Fitting a minibinder to a helical face of alpha-1,4 glucan phosphorylase

A surface that mixes hydrocarbon with charge poses a double problem: a binder must cover the nonpolar patches without stranding the charged groups beside them. Such a surface occurs on the helices of this green plant alpha-1,4 glucan phosphorylase, where leucine, isoleucine and valine lie among lysines and acidic residues. Nothing here is measured in a laboratory; all structures and outcomes are computed.

The target sequence is: MKSIWVGIKCGTLLATGSRAYAADPDLQQEWMMVKKVNKMRLAECIEAMSGVKVSLDAMFDVHTKRIHEYKRQLLNILGIIHRYDCIENVEKSQWRKVVPHVCIIGGKAAPGYEIAKKIIKLCHAVAEKINSDTDVGDLLKLVFIPDYNVSVAELVIPGADLSQHISKLCSI

The starting minibinder, of 66 residues, is: SEEEELEFFREILEVLAEVAESFGPGDLRRLRAFLEFVRRTADADDGEFSEIDELFERIYRKSFGS

Predicted starting complex, target first:
């Protein structure tokens, strides 16, 4: 496992440090293989923690800011609800054009921080609705990671799709 | 549990009302989607939903003035 994480850092370094070799197909294949492995490891962790199966073809959209930044977290959850509404209102013939997303929210409520607890409760209610909707399927999944620590971050960060955040679902 | 769901969503709207003055146009679209989500999830009639509608109007006024 740690060698895969070092491989990801080396892959990132290779992409940055080998700009003169950007057209090298072997380096591109290695980088894409490393990314796919990292997404697999994160998907396994997600399934083990939450029971949610996610597609490796989806964009892994990660939001792991501290839960005491509740305004930003709450608006992010509302954005996920908006995406869900957009998918439900798009004709099914258009569903091929929807880029699948796995939305990953990490955080922990401090004892006595009631607003953070309400935000976490909202996140679970939304996730239950979205993830059980068989019509939506793999187009949208919402996963909450309750104890986001260094070990979890070492899985999440390499598996995240940092360059593919899509926020204009309804403009398809 | 329908009444409990409405109470929970009302509490979320109260939090949103506290931050409403920082809302932009995209946040209002998110809020409208949230209201539709609440209406469908709670399966509330018009009378039960009236408190939710009042909170929405308060948030809207804070965001864009009277």
């Amino acid at each position: 496992m740690k060698s895969i994480w070092v491989g990801i850092k080396c892959g990132t370094l290779l992409a940055t440090g080998s700009r003169a070799y950007a057209a090298d197909p072997d380096l591109q294949q290695e980088w894409m293989m490393v990314k796919k492995v990292n997404k697999m490891r994160l998907a396994e962790c997600i399934e083990a923690m939450s029971g949610v199966k996610v597609s490796l073809d989806a964009m892994f959209d990660v939001h792991t800011k501290r839960i005491h930044e509740y305004k930003r977290q709450l608006l992010n959850i509302l954005g996920i609800i908006h995406r869900y509404d957009c998918i439900e209102n798009v004709e099914k013939s258009q569903w091929r054009k929807v880029v699948p997303h796995v939305c990953i929210i990490g955080g922990k409520a401090a004892p006595g921080y009631e607003i953070a607890k309400k935000i976490i409760k909202l996140c679970h209610a939304v996730a239950e609705k979205i993830n059980s909707d068989t019509d939506v399927g793999d187009l949208l999944k919402l996963v909450f990671i309750p104890d986001y620590n260094v070990s979890v971050a070492e899985l999440v960060i390499p598996g995240a799709d940092l360059s593919q955040h899509i926020s204009k679902l309804c403009s398809i | 549990s329908e009444e409990e769901e409405l109470e929970f969503f009302r509490e979320i709207l109260e939090v949103l009302a506290e931050v409403a003055e920082s809302f932009g146009p995209g946040d209002l679209r998110r809020l409208r989607a949230f209201l539709e989500f609440v209406r469908r999830t709670a399966d509330a009639d018009d009378g039960e939903f009236s408190e939710i509608d009042e909170l929405f109007e308060r948030i809207y006024r804070k965001s864009f003035g009277s």

The binder meets the target with its first two helices and the loop between them. Every target residue discussed is numbered 70 or above, so lower numbers always belong to the binder. Each trial makes one or more replacements in the template, the best design up to that point.

Trial 1 combines F8Q, A33M and R40H. Phe8 rests against target Lys118, Lys121 and Leu122, Ala33 meets His82, and Arg40 forms a salt bridge with Glu88. Following these replacements, the binder is predicted to bind far less tightly. No reliable pose emerges, so the new contacts are unknown. Losing an aromatic ring, enlarging a small residue and removing a charge could each contribute.

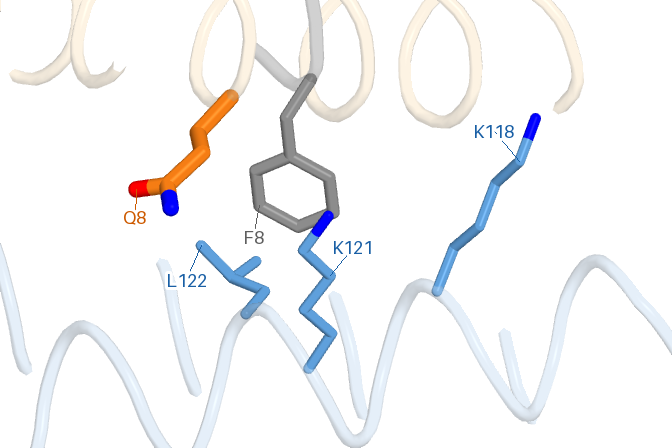
F8Q beside target Lys118, Lys121 and Leu122, with the old side chain gray, the new one orange and target residues blue. Each close-up shows one of several predicted models, with close polar atoms joined by dashes; the discussion ignores those that don't recur across predictions.

Trial 2 pairs D27S with A33S. Asp27 grazes target Leu75, while Ala33 lies against His82. The pair is predicted to hurt binding. Ser27 has no lasting contact, but Ser33 fits against Ile81, His82 and Asp85 and hydrogen bonds to the latter two. Arg40 also comes near target Lys129, and repulsion between these positive charges may contribute to the loss.

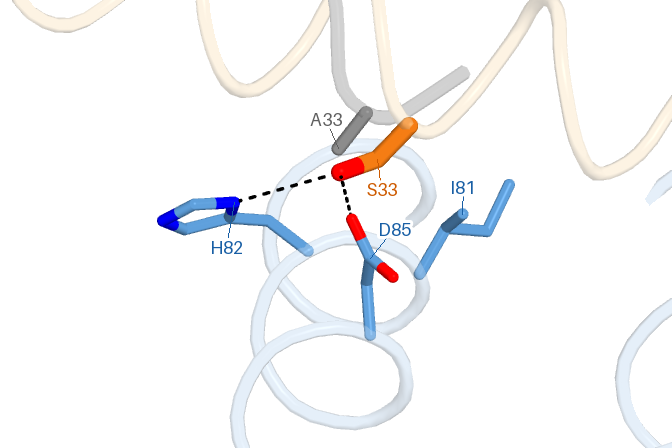
A33S with target Ile81, His82 and Asp85.

Trial 3 tests F37Y in the second helix, where Phe37 nestles against target Ile81, Val126 and Lys129. The predicted affinity goes down. The complex cannot be modelled with confidence, so any explanation is tentative, but a hydroxyl may be hard to accommodate among these largely nonpolar neighbors.

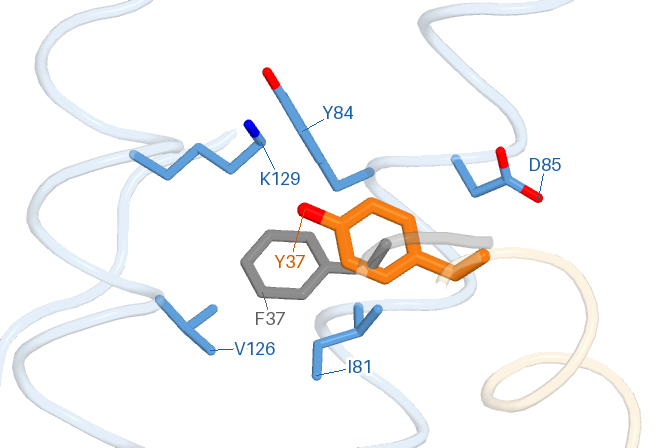
F37Y among target Ile81, Tyr84, Asp85, Val126 and Lys129.

Trial 4 makes E36R, replacing a glutamate in the second helix that has no steady target partner. After this replacement, the binder is expected to hold the target more tightly. Arg36 forms a salt bridge with target Asp85, while Ala33 gains contact with Asp85 and Thr41 with Lys129. Reversing the charge probably turns an unfavorable neighbor of the aspartate into a complementary one. This design becomes the template.

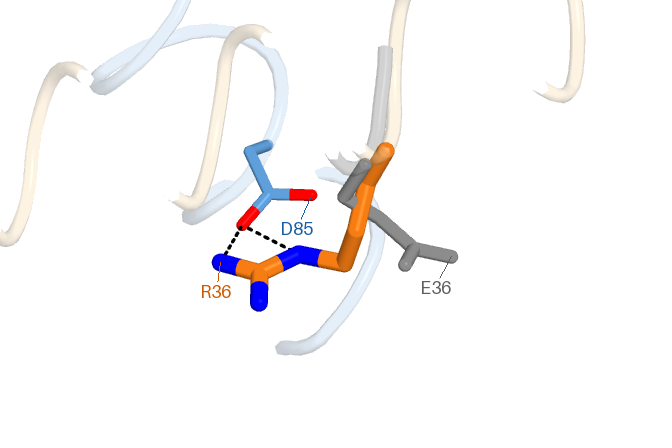
E36R with target Asp85.

Trial 5 brings together V19M, D27E and R30P. Val19 touches target Lys71, Asp27 brushes Leu75, and Arg30 lies along Leu78, Gly79 and His82. Relative to the template, the set makes the predicted interaction stronger. Met19 reaches Leu75 as well as Lys71, Glu27 skims Ile172, and Pro30 sits against Leu78, His82 and Ile172. Arg29 also settles on His82. Better nonpolar coverage of the leucines is a plausible cause, although no single replacement can be credited. All three enter the template.

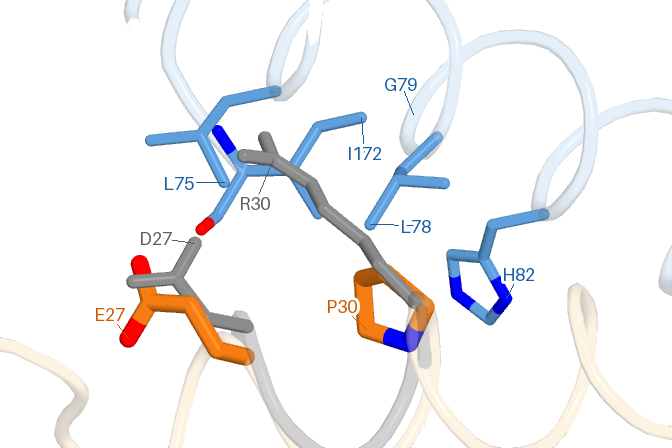
R30P and D27E near target Leu75, Leu78, Gly79, His82 and Ile172.

Trial 6 combines F23Y, E27N and F37L. Phe23, in the loop, covers target Leu75, Glu27 lightly meets Ile172, and Phe37 contacts Ile81, Val126 and Lys129. With these replacements, the binder is predicted to bind less tightly. Tyr23 and Asn27 both meet Leu75, and Leu37 keeps Ile81 and Lys129 but misses Val126. The first helix gains a salt bridge from Glu5 to Lys129, yet Ile12 loses Lys118 and Val15 loses Leu74. Leucine may fill the space at 37 less well than phenylalanine, though its effect is not isolated.

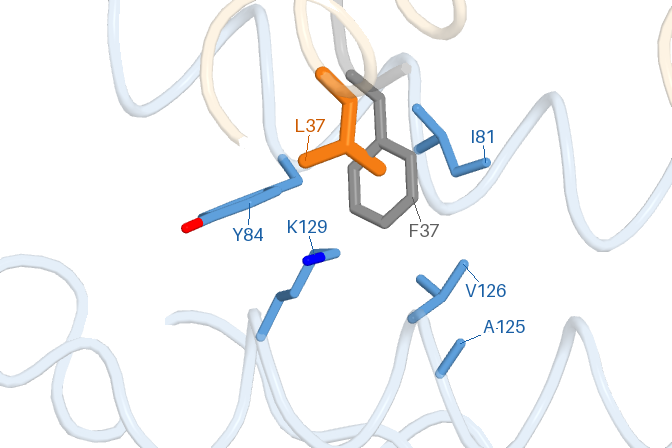
F37L among target Ile81, Tyr84, Ala125, Val126 and Lys129.

Trial 7 makes E2K and E7Q, early in the first helix, where neither glutamate steadily touches the target. The computed effect is to help binding. Neither new residue makes a steady contact either, so the contacts do not explain the gain. Reducing the binder's negative charge might matter. Both replacements join the template.

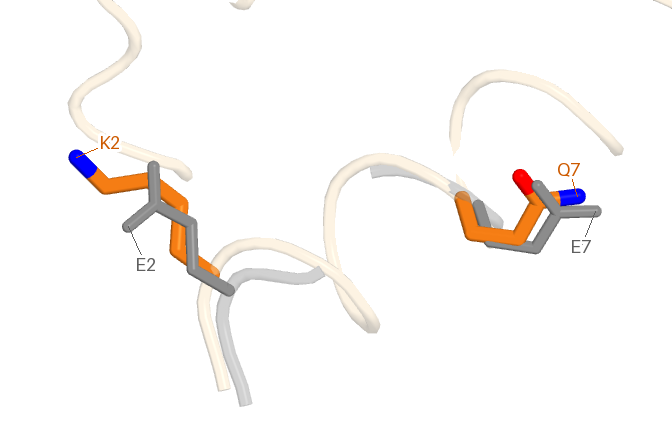
E2K and E7Q, with no target residue near enough to draw.

Trial 8 tests R10L at a first-helix position with no regular target contact. The predicted affinity stays level. Leu10 also remains clear of the target, although Phe9 now meets Leu122. A nonpolar side chain presumably offers little when it has nothing to cover, and the template stands.

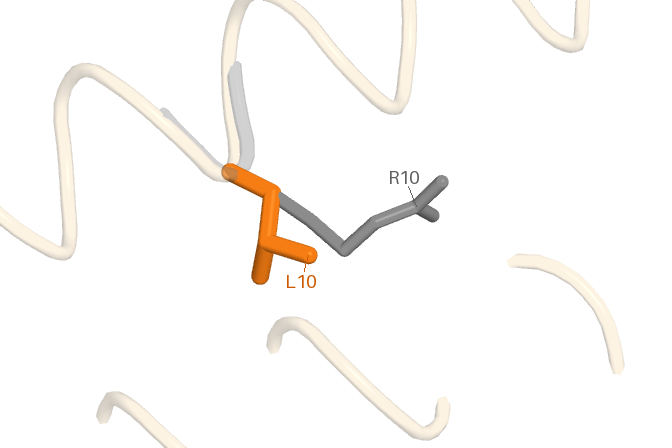
R10L, with no target residue close enough to show.

Trial 9 combines V15I, L16S and A33S. Val15 contacts target Tyr70 and Leu74, Leu16 covers Leu74 and Leu78, and Ala33 now lies against Ile81, His82 and Asp85. After these replacements, the modelled grip is looser. Ile15 retains its partners and Ser33 hydrogen bonds to His82 and Asp85, but Ser16 scarcely reaches the leucines and Arg29 leaves His82. Uncovering the leucine patch is a likely cost.

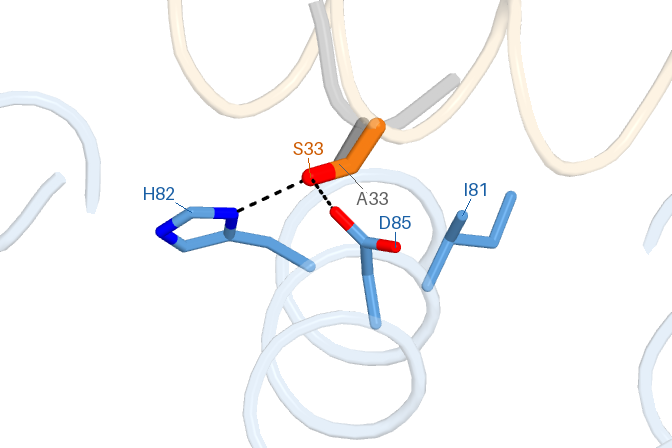
A33S beside target Ile81, His82 and Asp85.

Trial 10 joins V15I and A33S with E51R. Val15 and Ala33 start with the same partners, while Glu51, in the third helix, has none. Relative to the template, the predicted interaction is weaker. Ile15 keeps Leu74 but loses Tyr70, Ser33 makes its hydrogen bonds, and Arg51 stays off the target. Phe37 also loses a contact with Tyr84. Isoleucine may fit position 15 less well than valine, but the causes cannot be separated.

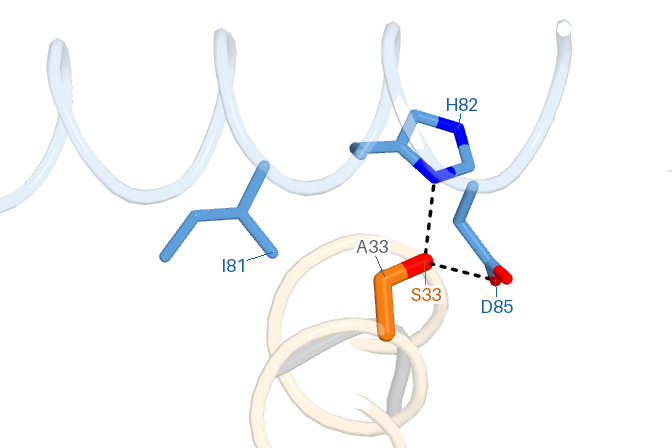
A33S against target Ile81, His82 and Asp85.

Trial 11 makes T41V in the second helix, where Thr41 only brushes target Lys129. Following the replacement, the binder is expected to bind about as tightly as the template. Val41 lies more fully against the lysine, but this peripheral contact seems to add little, and it is not kept.

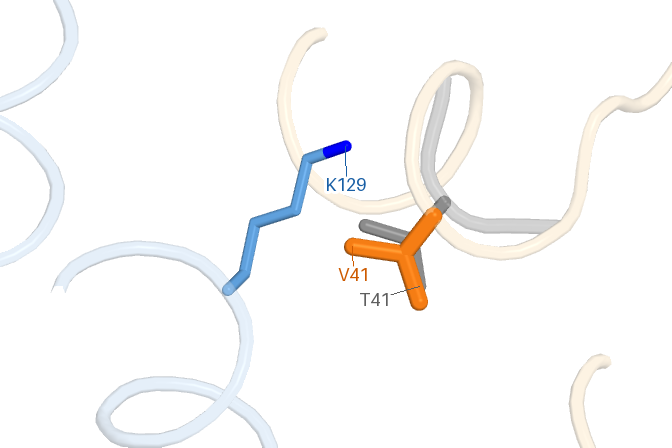
T41V with target Lys129.

Trial 12 pairs L16Y with F34Y. Leu16 rests on target Leu74 and Leu78, and Phe34 on Leu78 and Ile81. The pair is predicted neither to help nor to hurt binding. Both tyrosines preserve these contacts, and Tyr16 adds a hydrogen bond to the backbone of Leu74, while Arg29 leaves His82. The rings apparently keep the patch covered. The template is unchanged.

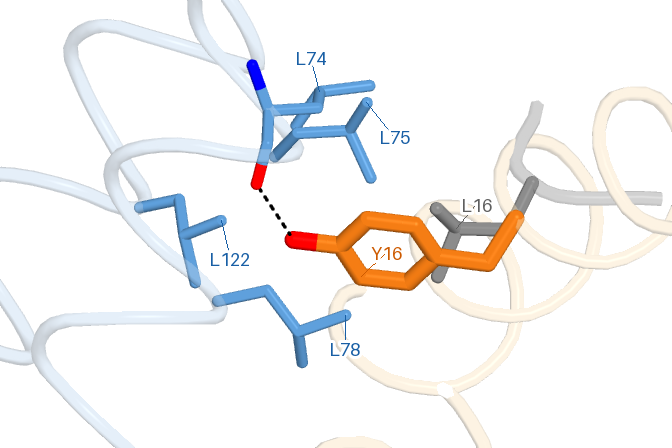
L16Y near target Leu74, Leu75, Leu78 and Leu122.

Trial 13 makes G26R and A42L in the second helix. Gly26 grazes target Leu169, and Ala42 has no steady partner. The computed affinity is essentially flat. Neither larger side chain finds a lasting contact, which probably explains the indifference, and neither is retained.

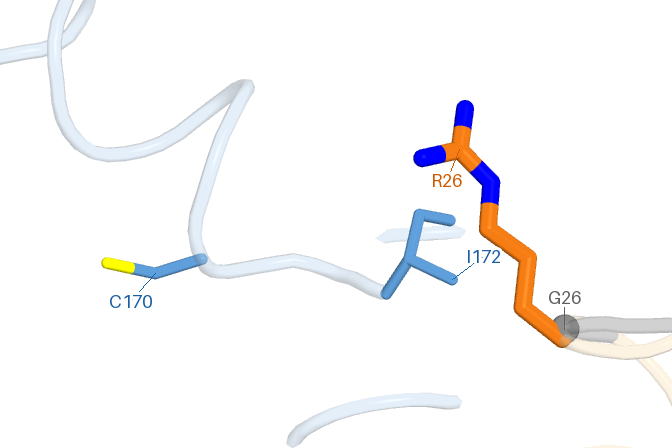
G26R near target Cys170 and Ile172.

Trial 14 combines F8Y and F23Y. Phe8 lies on target Lys118, Lys121 and Leu122, and Phe23 on Leu75. After these replacements, the binder is predicted to hold the target far more loosely. Tyr23 still meets Leu75. Tyr8 hydrogen bonds to the backbone of Lys118 and Leu122, but neither it nor Ile12 remains packed against Leu122, and Phe37 loses Tyr84. Accommodating the hydroxyl at 8 may disturb the nonpolar fit, although Tyr23 could share responsibility.

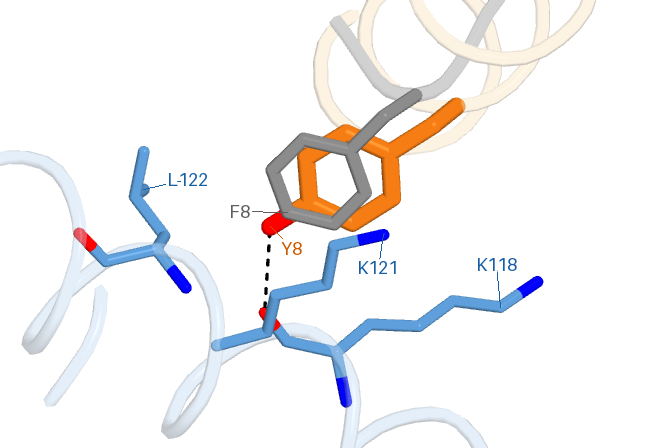
F8Y with target Lys118, Lys121 and Leu122.

Trial 15 pairs E11D with A33V. Glu11 forms a salt bridge with target Lys118, and Ala33 sits against Ile81, His82 and Asp85. Relative to the template, the predicted interaction is much weaker. Both new residues keep those partners, but Ile12 moves from Leu122 to Leu74 and Ile119, Phe37 loses Tyr84, and the bridge from Arg40 to Glu88 breaks. A branched valine may wedge the helices apart, or the shorter aspartate may pull the binder out of position.

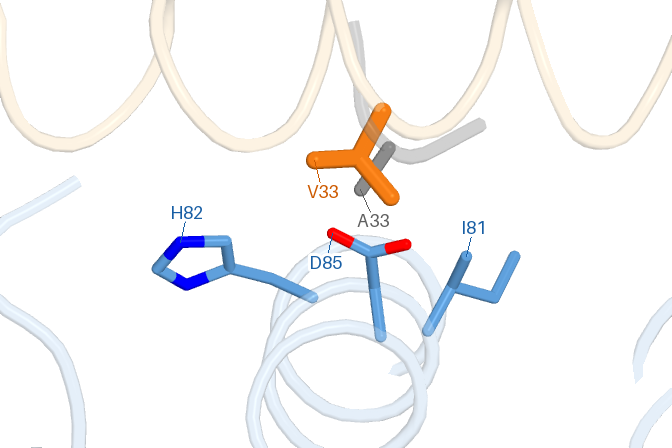
A33V with target Ile81, His82 and Asp85.

Trial 16 tests E11Q, again at the glutamate paired with target Lys118. With this replacement, the binder is predicted to bind about as tightly as before. Gln11 rests against the lysine without a salt bridge, which suggests that the charge here is dispensable when side-chain length is preserved. The template keeps Glu11.

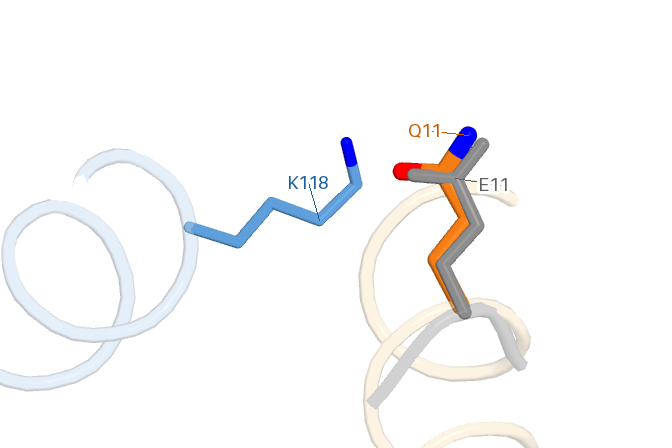
E11Q with target Lys118.

Trial 17 makes F9L and L16I. Phe9 lightly touches target Leu122, and Leu16 covers Leu74 and Leu78. The computed effect is to hurt binding. Leu9 has no steady contact, whereas Ile16 keeps both leucines. So small a change in contacts does not readily explain the loss; altered packing within the binder is one possibility.

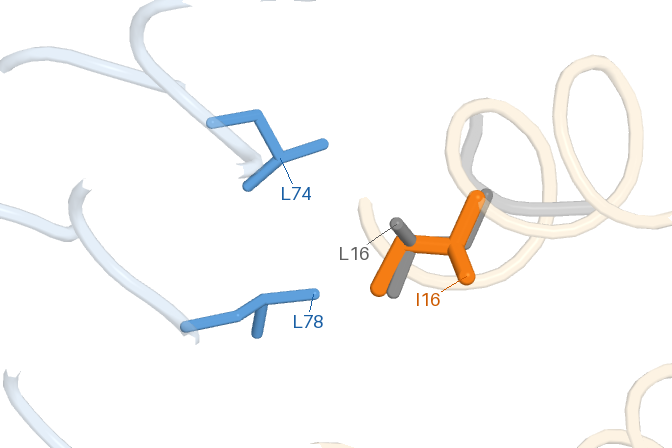
L16I with target Leu74 and Leu78.

Trial 18 tests A33S alone, at the alanine facing target Ile81, His82 and Asp85. The predicted affinity holds steady. Ser33 keeps these neighbors and hydrogen bonds to His82 and Asp85, perhaps just repaying the cost of taking its hydroxyl out of water. The losses in trials 9 and 10 therefore probably involve the accompanying replacements. Ala33 stays in the template.

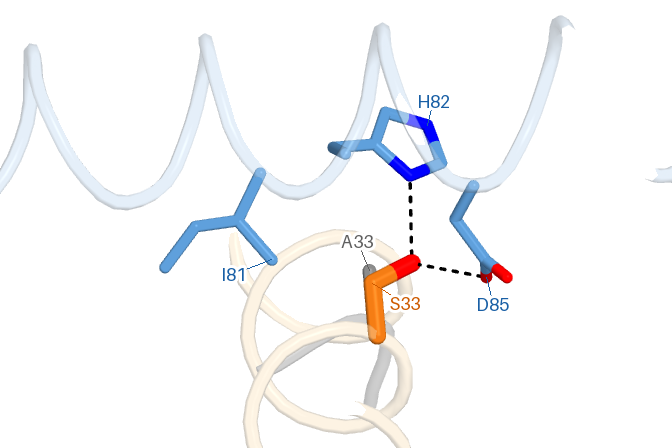
A33S facing target Ile81, His82 and Asp85.

Trial 19 combines F9Y, G26E and K62R. Phe9 skims target Leu122, Gly26 skims Leu169, and Lys62, in the third helix, has no steady partner. After these replacements, the modelled grip is about the same. Tyr9 only grazes Leu122 and Ala125, while Glu26 and Arg62 make no lasting contact. These positions seem too peripheral for the changes to matter, and none is kept.

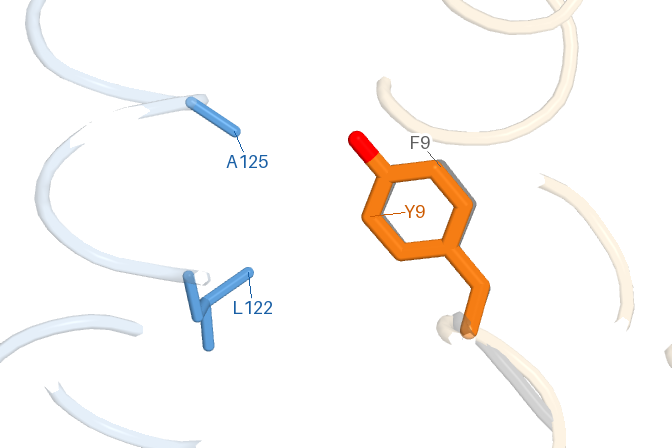
F9Y near target Leu122 and Ala125.

The best design is the template established in trial 7, carrying E2K, E7Q, V19M, D27E, R30P and E36R. It is predicted to bind far more strongly than the starting design, and its interface is modelled with confidence.

Its sequence is: SKEEELQFFREILEVLAEMAESFGPGELRPLRAFLRFVRRTADADDGEFSEIDELFERIYRKSFGS

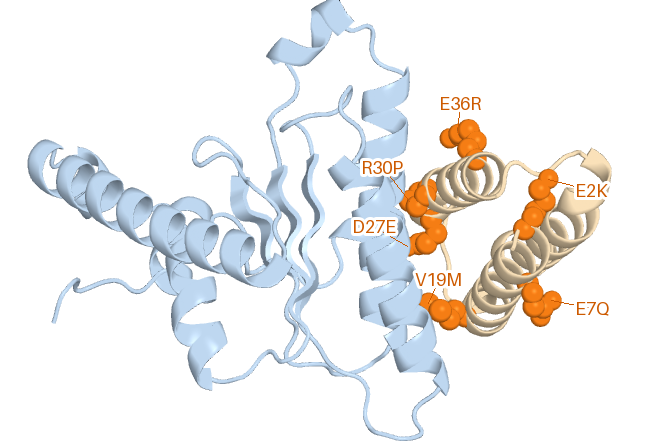
The final complex, with the target pale blue, the binder pale orange and the side chains that differ from the start shown as orange spheres.

Against this target, the predictions favor a broad nonpolar face with positive charge along one edge. Phe8 and Ile12 cover target Leu122 and the adjoining Lys118. Val15, Leu16, Met19, Phe23, Pro30 and Phe34 cover the stretch from Tyr70 to His82, including its leucines, and Phe37 lies among Ile81, Tyr84, Val126 and Lys129. Arginines at 36 and 40 complement Asp85 and Glu88, with the benefit at 36 seen in isolation. Position 33 suits a small residue, alanine or serine, and position 11 accepts glutamate or glutamine. Tyrosines at 16 and 34 are tolerated together, and removing the glutamates at 2 and 7 is favored for reasons that remain unclear.

The predictions argue most directly against tyrosine at 37. With less certainty, since these changes come in groups, they also disfavor polar groups at 8 and 23, leucine at 9 or 37, aspartate at 11, isoleucine at 15, serine or isoleucine at 16, and bulk at 33. Added hydrogen bonds bring no predicted gain in these trials, so they are a poor reason to disturb close nonpolar packing.